The target is a HicB-like antitoxin of toxin-antitoxin system domain-containing protein from Chloroflexota.

Target sequence: MRRIIIHRSDPDEEVPYWVECPSLGIASMGESIDDAIRMIREAIALHIEDLIAHGEPVPPPDSASIPAEQSLVVDA

Starting nanobody (VHH), numbered sequentially along the chain: EVQLVESGGGLVQAGGSLRLFCAASGFTVSSNYMAWLRQAPGKRREWVALINPPGLTQYAKSVKDRFTISRDNAKNTVSLQMNSLKPEDTAIYFCAKVDMGSGFRYDSWGQGTQVTVSS

All structures and binding effects described here are computed predictions, and none is measured.

The first mutant changes Q to I at binder position 58, in CDR2, where glutamine hydrogen-bonds to target S28, E42 and the M39 backbone. It is predicted to bind less tightly than the starting design, which remains the reference. No reliable pose emerges, probably because isoleucine cannot replace the amide's hydrogen bonds.

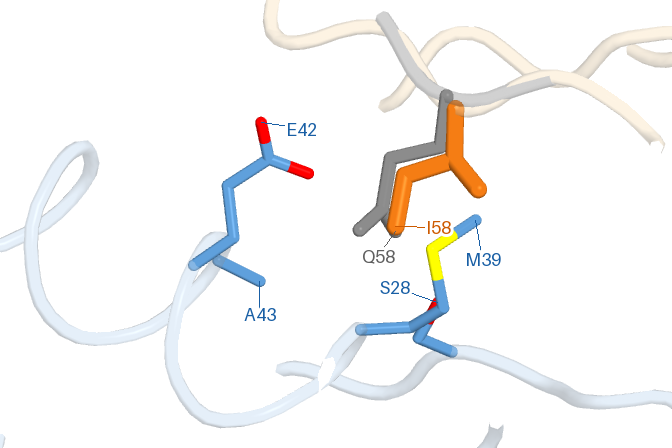
Q to I at position 58, overlaid on the earlier pose, with the old side chain gray, the new one orange and target S28, M39, E42 and A43 blue. Throughout, dashed lines are the polar contacts of just the one model drawn; a bond that most other predictions lack is treated as absent in the text.

The next mutant changes R to K at position 105 and Y to F at position 106, in CDR3. R105 forms salt bridges with target D10 and E13, while Y106 rests against target E14. The mutant shows improved predicted binding and becomes the reference. K105 keeps the D10 bridge and lies against E13, and F106 adds target M29. Nonpolar contact with this methionine may help, although neither mutation is tested alone.

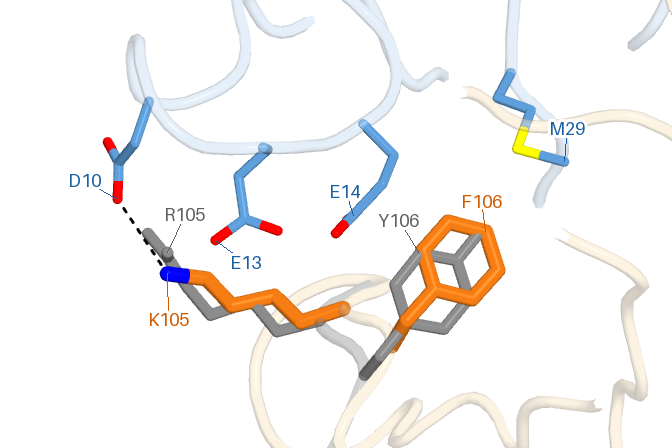
R to K at position 105 and Y to F at position 106, with target D10, E13, E14 and M29.

L to W at position 50 enlarges a CDR2 residue that contacts target M29. The expectation is that binding stays about the same, so the reference is retained. Tryptophan spans target A27, S28 and M29, and binder P54 gains target H47, yet the wider contact brings no evident benefit.

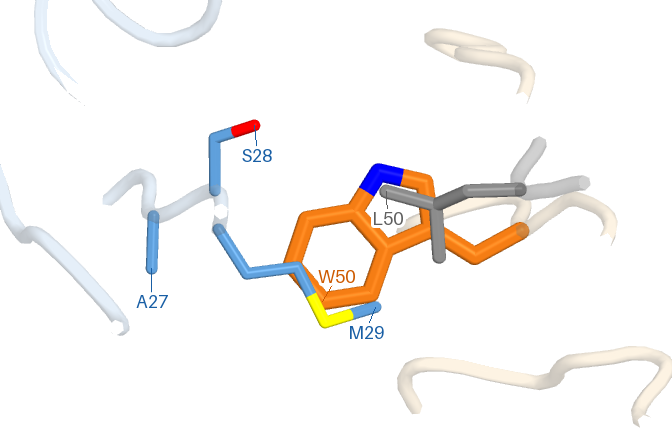
L to W at position 50, with target A27, S28 and M29.

T to P at position 57 is paired with Y to N at position 59, both in CDR2. T57 has no persistent contact, and Y59 only grazes target M39. The modelled complex is stabilized, and both mutations enter the reference. The new residues remain marginal, but binder L56 gains target H47 and D50 while losing A43, and binder F106 reaches target V15. The benefit may be indirect, perhaps through proline restricting the backbone beside L56.

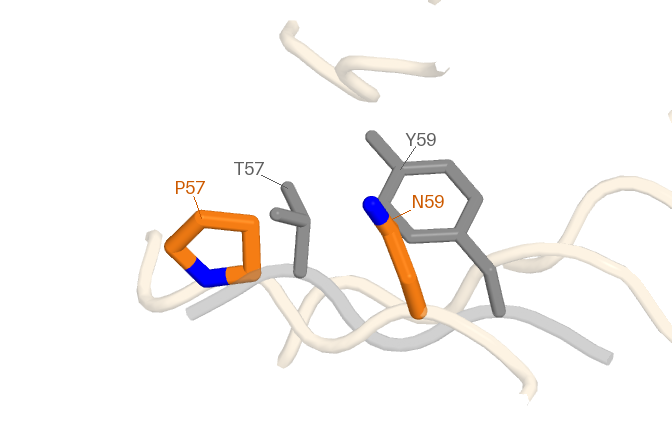
T to P at position 57 and Y to N at position 59, with no target residue near enough to draw.

On this background, L to W at position 50 again replaces the leucine beside target M29. Predicted binding moves downward, and the reference stands. W50 covers target A27 through M29 as before, but binder F104 loses target S28 and binder F106 loses target V15, suggesting that the indole disturbs CDR3 packing.

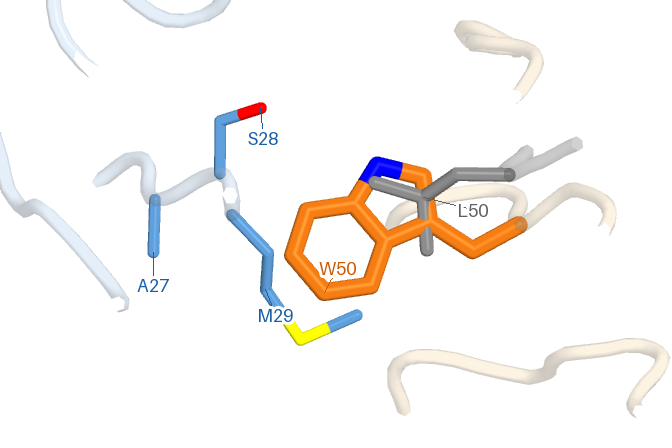
L to W at position 50, beside target A27, S28 and M29.

A triple mutant carries Y to E at position 33 (CDR1), Q to Y at position 58 and K to H at position 105. Y33 hydrogen-bonds to the target A27 backbone, Q58 holds its polar network, and K105 pairs with target D10. This binder is predicted to underperform the reference and is dropped. The pose shifts: E33 only brushes A27, Y58 bonds to target D35 and the E31 backbone, and H105 trades the salt bridge for a hydrogen bond to target E13. Any of these changes could contribute.

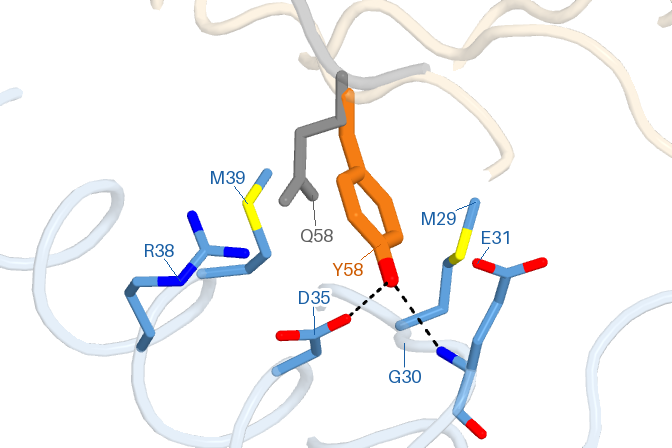
Q to Y at position 58, with the old binder overlaid on the new pose near target M29, E31, D35 and M39.

F to M at position 104 replaces a CDR3 ring lying against target W18, A27, S28 and M29. The mutant is predicted to bind more tightly than the reference and replaces it. Methionine keeps all these contacts except S28, while binder M100 gains target G25 and I26 and binder L50 loosens from target M29. A flexible hydrophobic chain may let the loop settle better against the target's strands.

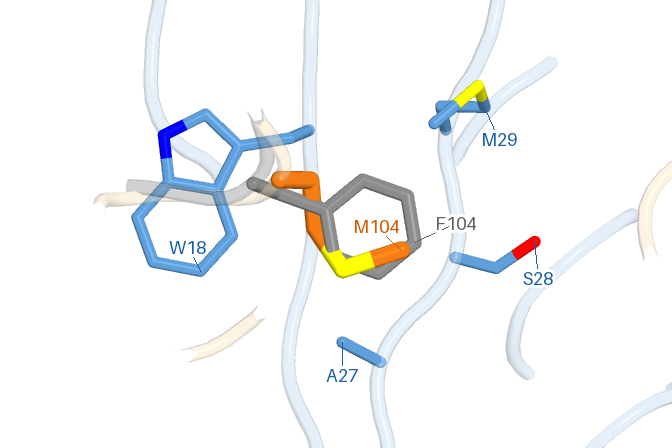
F to M at position 104, with target W18, A27, S28 and M29.

L to W at position 50 now replaces a leucine that only skims target S28 and M29. The mutant shows greatly reduced predicted binding and is discarded. W50 makes its usual contacts, but binder M100, M104 and F106 lose target A27, M29 and V15, respectively. Tryptophan appears to compete with this CDR3 for the same surface.

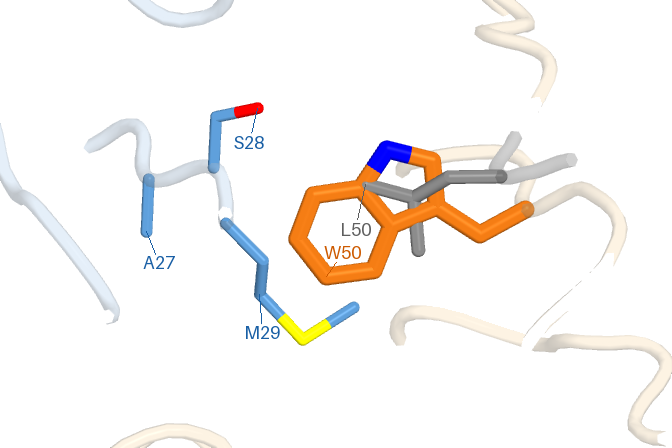
L to W at position 50, near target A27, S28 and M29.

L to W at position 50 is then combined with M to F at position 100, whose CDR3 methionine contacts target G25, I26 and A27. The pair is expected to weaken binding and is not kept. W50 covers target A27 through M29, and F100 meets target W18 and A27. Binder K105 gains a salt bridge to target E13, but binder M104 loses A27 and binder F106 loses target V15, again suggesting crowding.

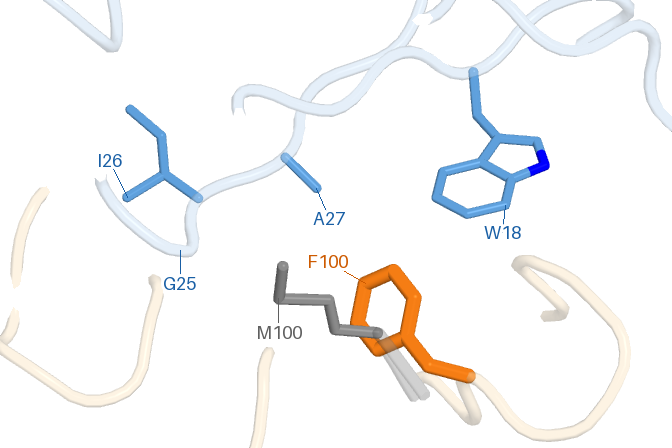
M to F at position 100, with target W18, G25, I26 and A27.

Another mutant combines L to W at position 50, M to F at position 100 and D to L at position 107. L50 and M100 border the target strand around A27, whereas D107, in CDR3, has no lasting contact. The modelled complex is stabilized, and all three mutations join the reference. W50 and F100 pack as in the preceding mutant, and binder R44 gains a hydrogen bond to the target P11 backbone. Only L107 distinguishes the two mutants, yet it makes no steady target contact. Removing a negative charge from a loop that binds an acidic surface, or reshaping that loop, may explain the gain.

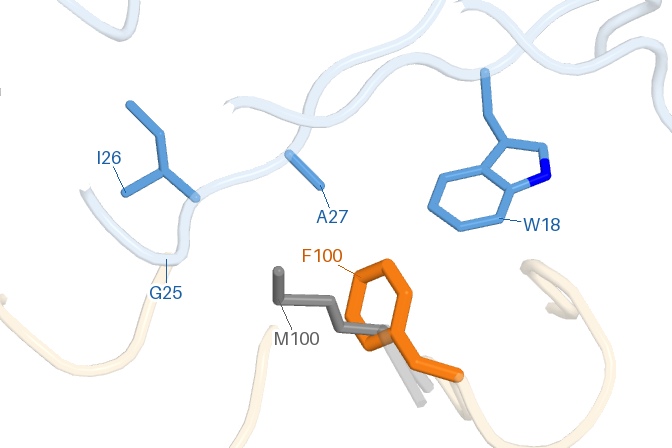
M to F at position 100 in the triple mutant, with target W18, G25, I26 and A27.

M to V at position 104 shortens the side chain spanning target W18 and M29. Modelled binding falls sharply, so methionine stays. Valine retains only W18, and binder K105 loses packing against target E13. A short, branched chain probably fills this space poorly.

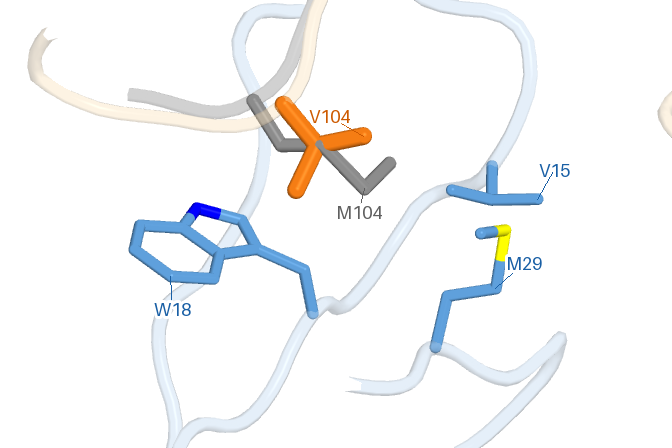
M to V at position 104, with target V15, W18 and M29.

L to H at position 56 comes with N to S at position 59 and G to A at position 103. L56, in CDR2, sits against target helix residues L46, H47 and D50, while N59 and G103 lightly touch target M39 and W18, respectively. This binder is predicted to fall far short of the reference and is set aside. It cannot be placed confidently, so the cause is uncertain; a polar residue on the helix or a less flexible CDR3 could each be costly.

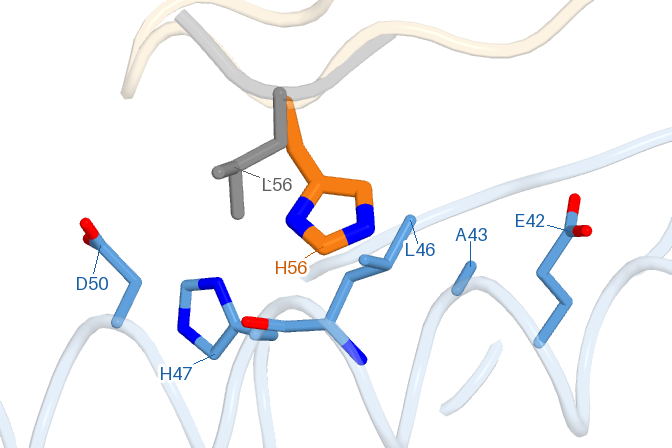
L to H at position 56, overlaid on the earlier pose, with target L46, H47 and D50.

A further mutant has L to F at position 56, N to Y at position 59 and F to Y at position 106. The old residues contact the target helix, graze target M39, and meet target E14 and M29, respectively. It is predicted to bind far less tightly than the reference, which stands. No dependable pose results; excess bulk against the helix or a hydroxyl near M29 may be responsible.

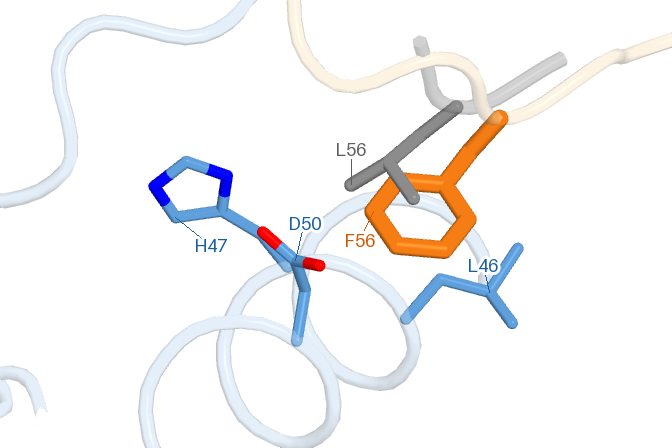
L to F at position 56, with target L46, H47 and D50.

Q to Y at position 58, alone this time, replaces the amide bonded to target S28, E42 and the M39 backbone. The mutant shows much reduced predicted binding and is not retained. Tyrosine bonds to target D35 instead, the pose shifts, and binder W47 and W50 lose target M39 and A27, respectively. Together with the isoleucine result, this suggests that glutamine holds the binder in register.

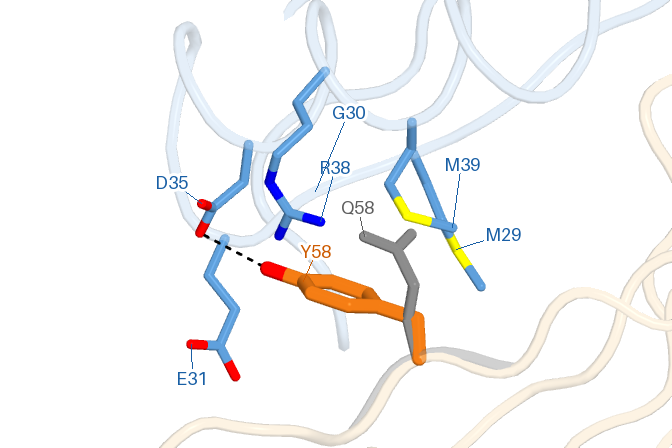
Q to Y at position 58, with the old binder overlaid on the new pose near target D35, R38 and M39.

L to I at position 56 alters the branching against target L46, H47 and D50. Binding is expected to be essentially unchanged, and leucine stays. Isoleucine reaches the same residues, so this patch seems to accept either aliphatic shape.

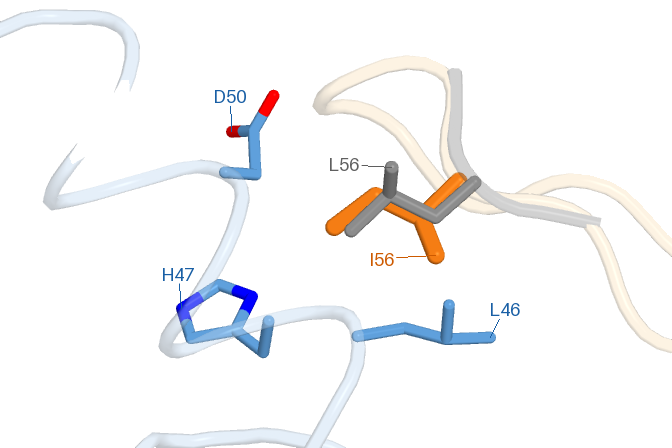
L to I at position 56, with target L46, H47 and D50.

N to Y at position 59 restores the starting residue where asparagine grazes target M39. The modelled complex is stabilized, making this mutant the reference. Tyrosine is equally peripheral, but binder K64 gains a salt bridge with target E42, while binder M104 loses target M29. The effect is probably indirect, and it suggests that the mutations at 56 or 106 caused the earlier loss in the triple mutant containing this change.

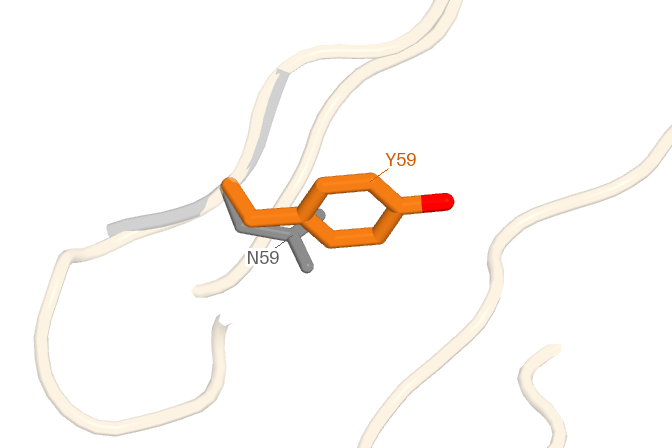
N to Y at position 59, with no target residue near enough to draw.

F to R at position 100 puts a charge where the ring contacts target W18 and A27. Computed binding drops steeply, and phenylalanine stays. No trustworthy pose is obtained, plausibly because arginine suits this nonpolar patch less well than methionine or phenylalanine.

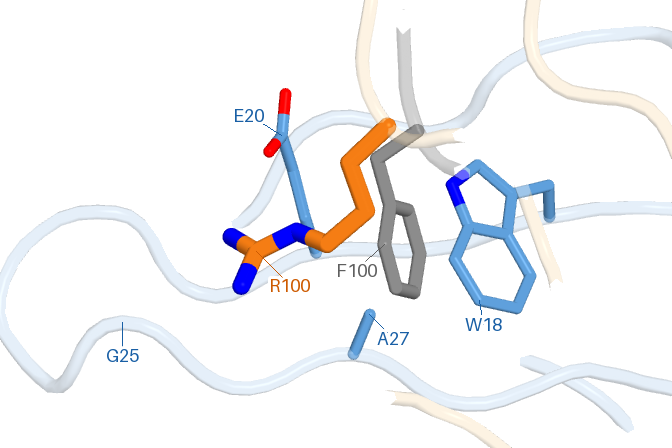
F to R at position 100, with target W18, E20, G25 and A27.

The best design carries W50, P57, F100, M104, K105, F106 and L107. It is predicted to bind far better than the starting nanobody, with a confidently modelled interface.

Final sequence: EVQLVESGGGLVQAGGSLRLFCAASGFTVSSNYMAWLRQAPGKRREWVAWINPPGLPQYAKSVKDRFTISRDNAKNTVSLQMNSLKPEDTAIYFCAKVDFGSGMKFLSWGQGTQVTVSS

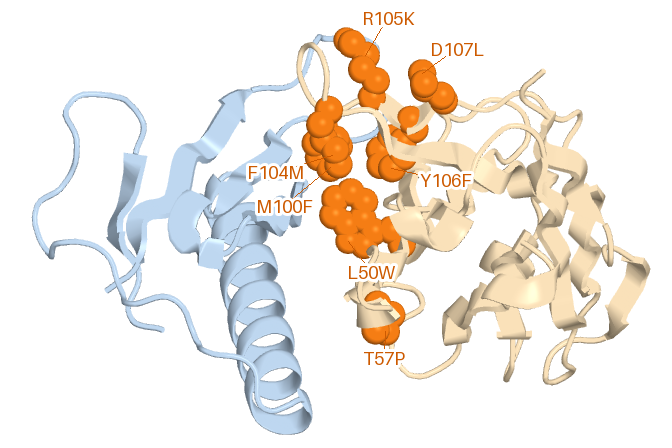
The final complex, with the target pale blue, the binder pale orange and side chains that differ from the start as orange spheres.

The predictions favor a binder with glutamine at 58, bonded to target S28, E42 and the M39 backbone, and leucine or isoleucine at 56 against the helix. Hydrophobic binder residues W47, W50, F100 and M104 cover the target strands around W18, A27 and M29, where binder Y33 adds a hydrogen bond to the backbone. The target's acidic loop, D10 to E14, is met by basic binder residues R44, R45 and K105 and by the F106 ring. Away from close contact, the favored design has P57, Y59 and L107, and W50 accompanies a gain only alongside both F100 and L107. The predictions disfavor isoleucine or tyrosine at 58, valine at 104, arginine at 100 and, less certainly, histidine or phenylalanine at 56.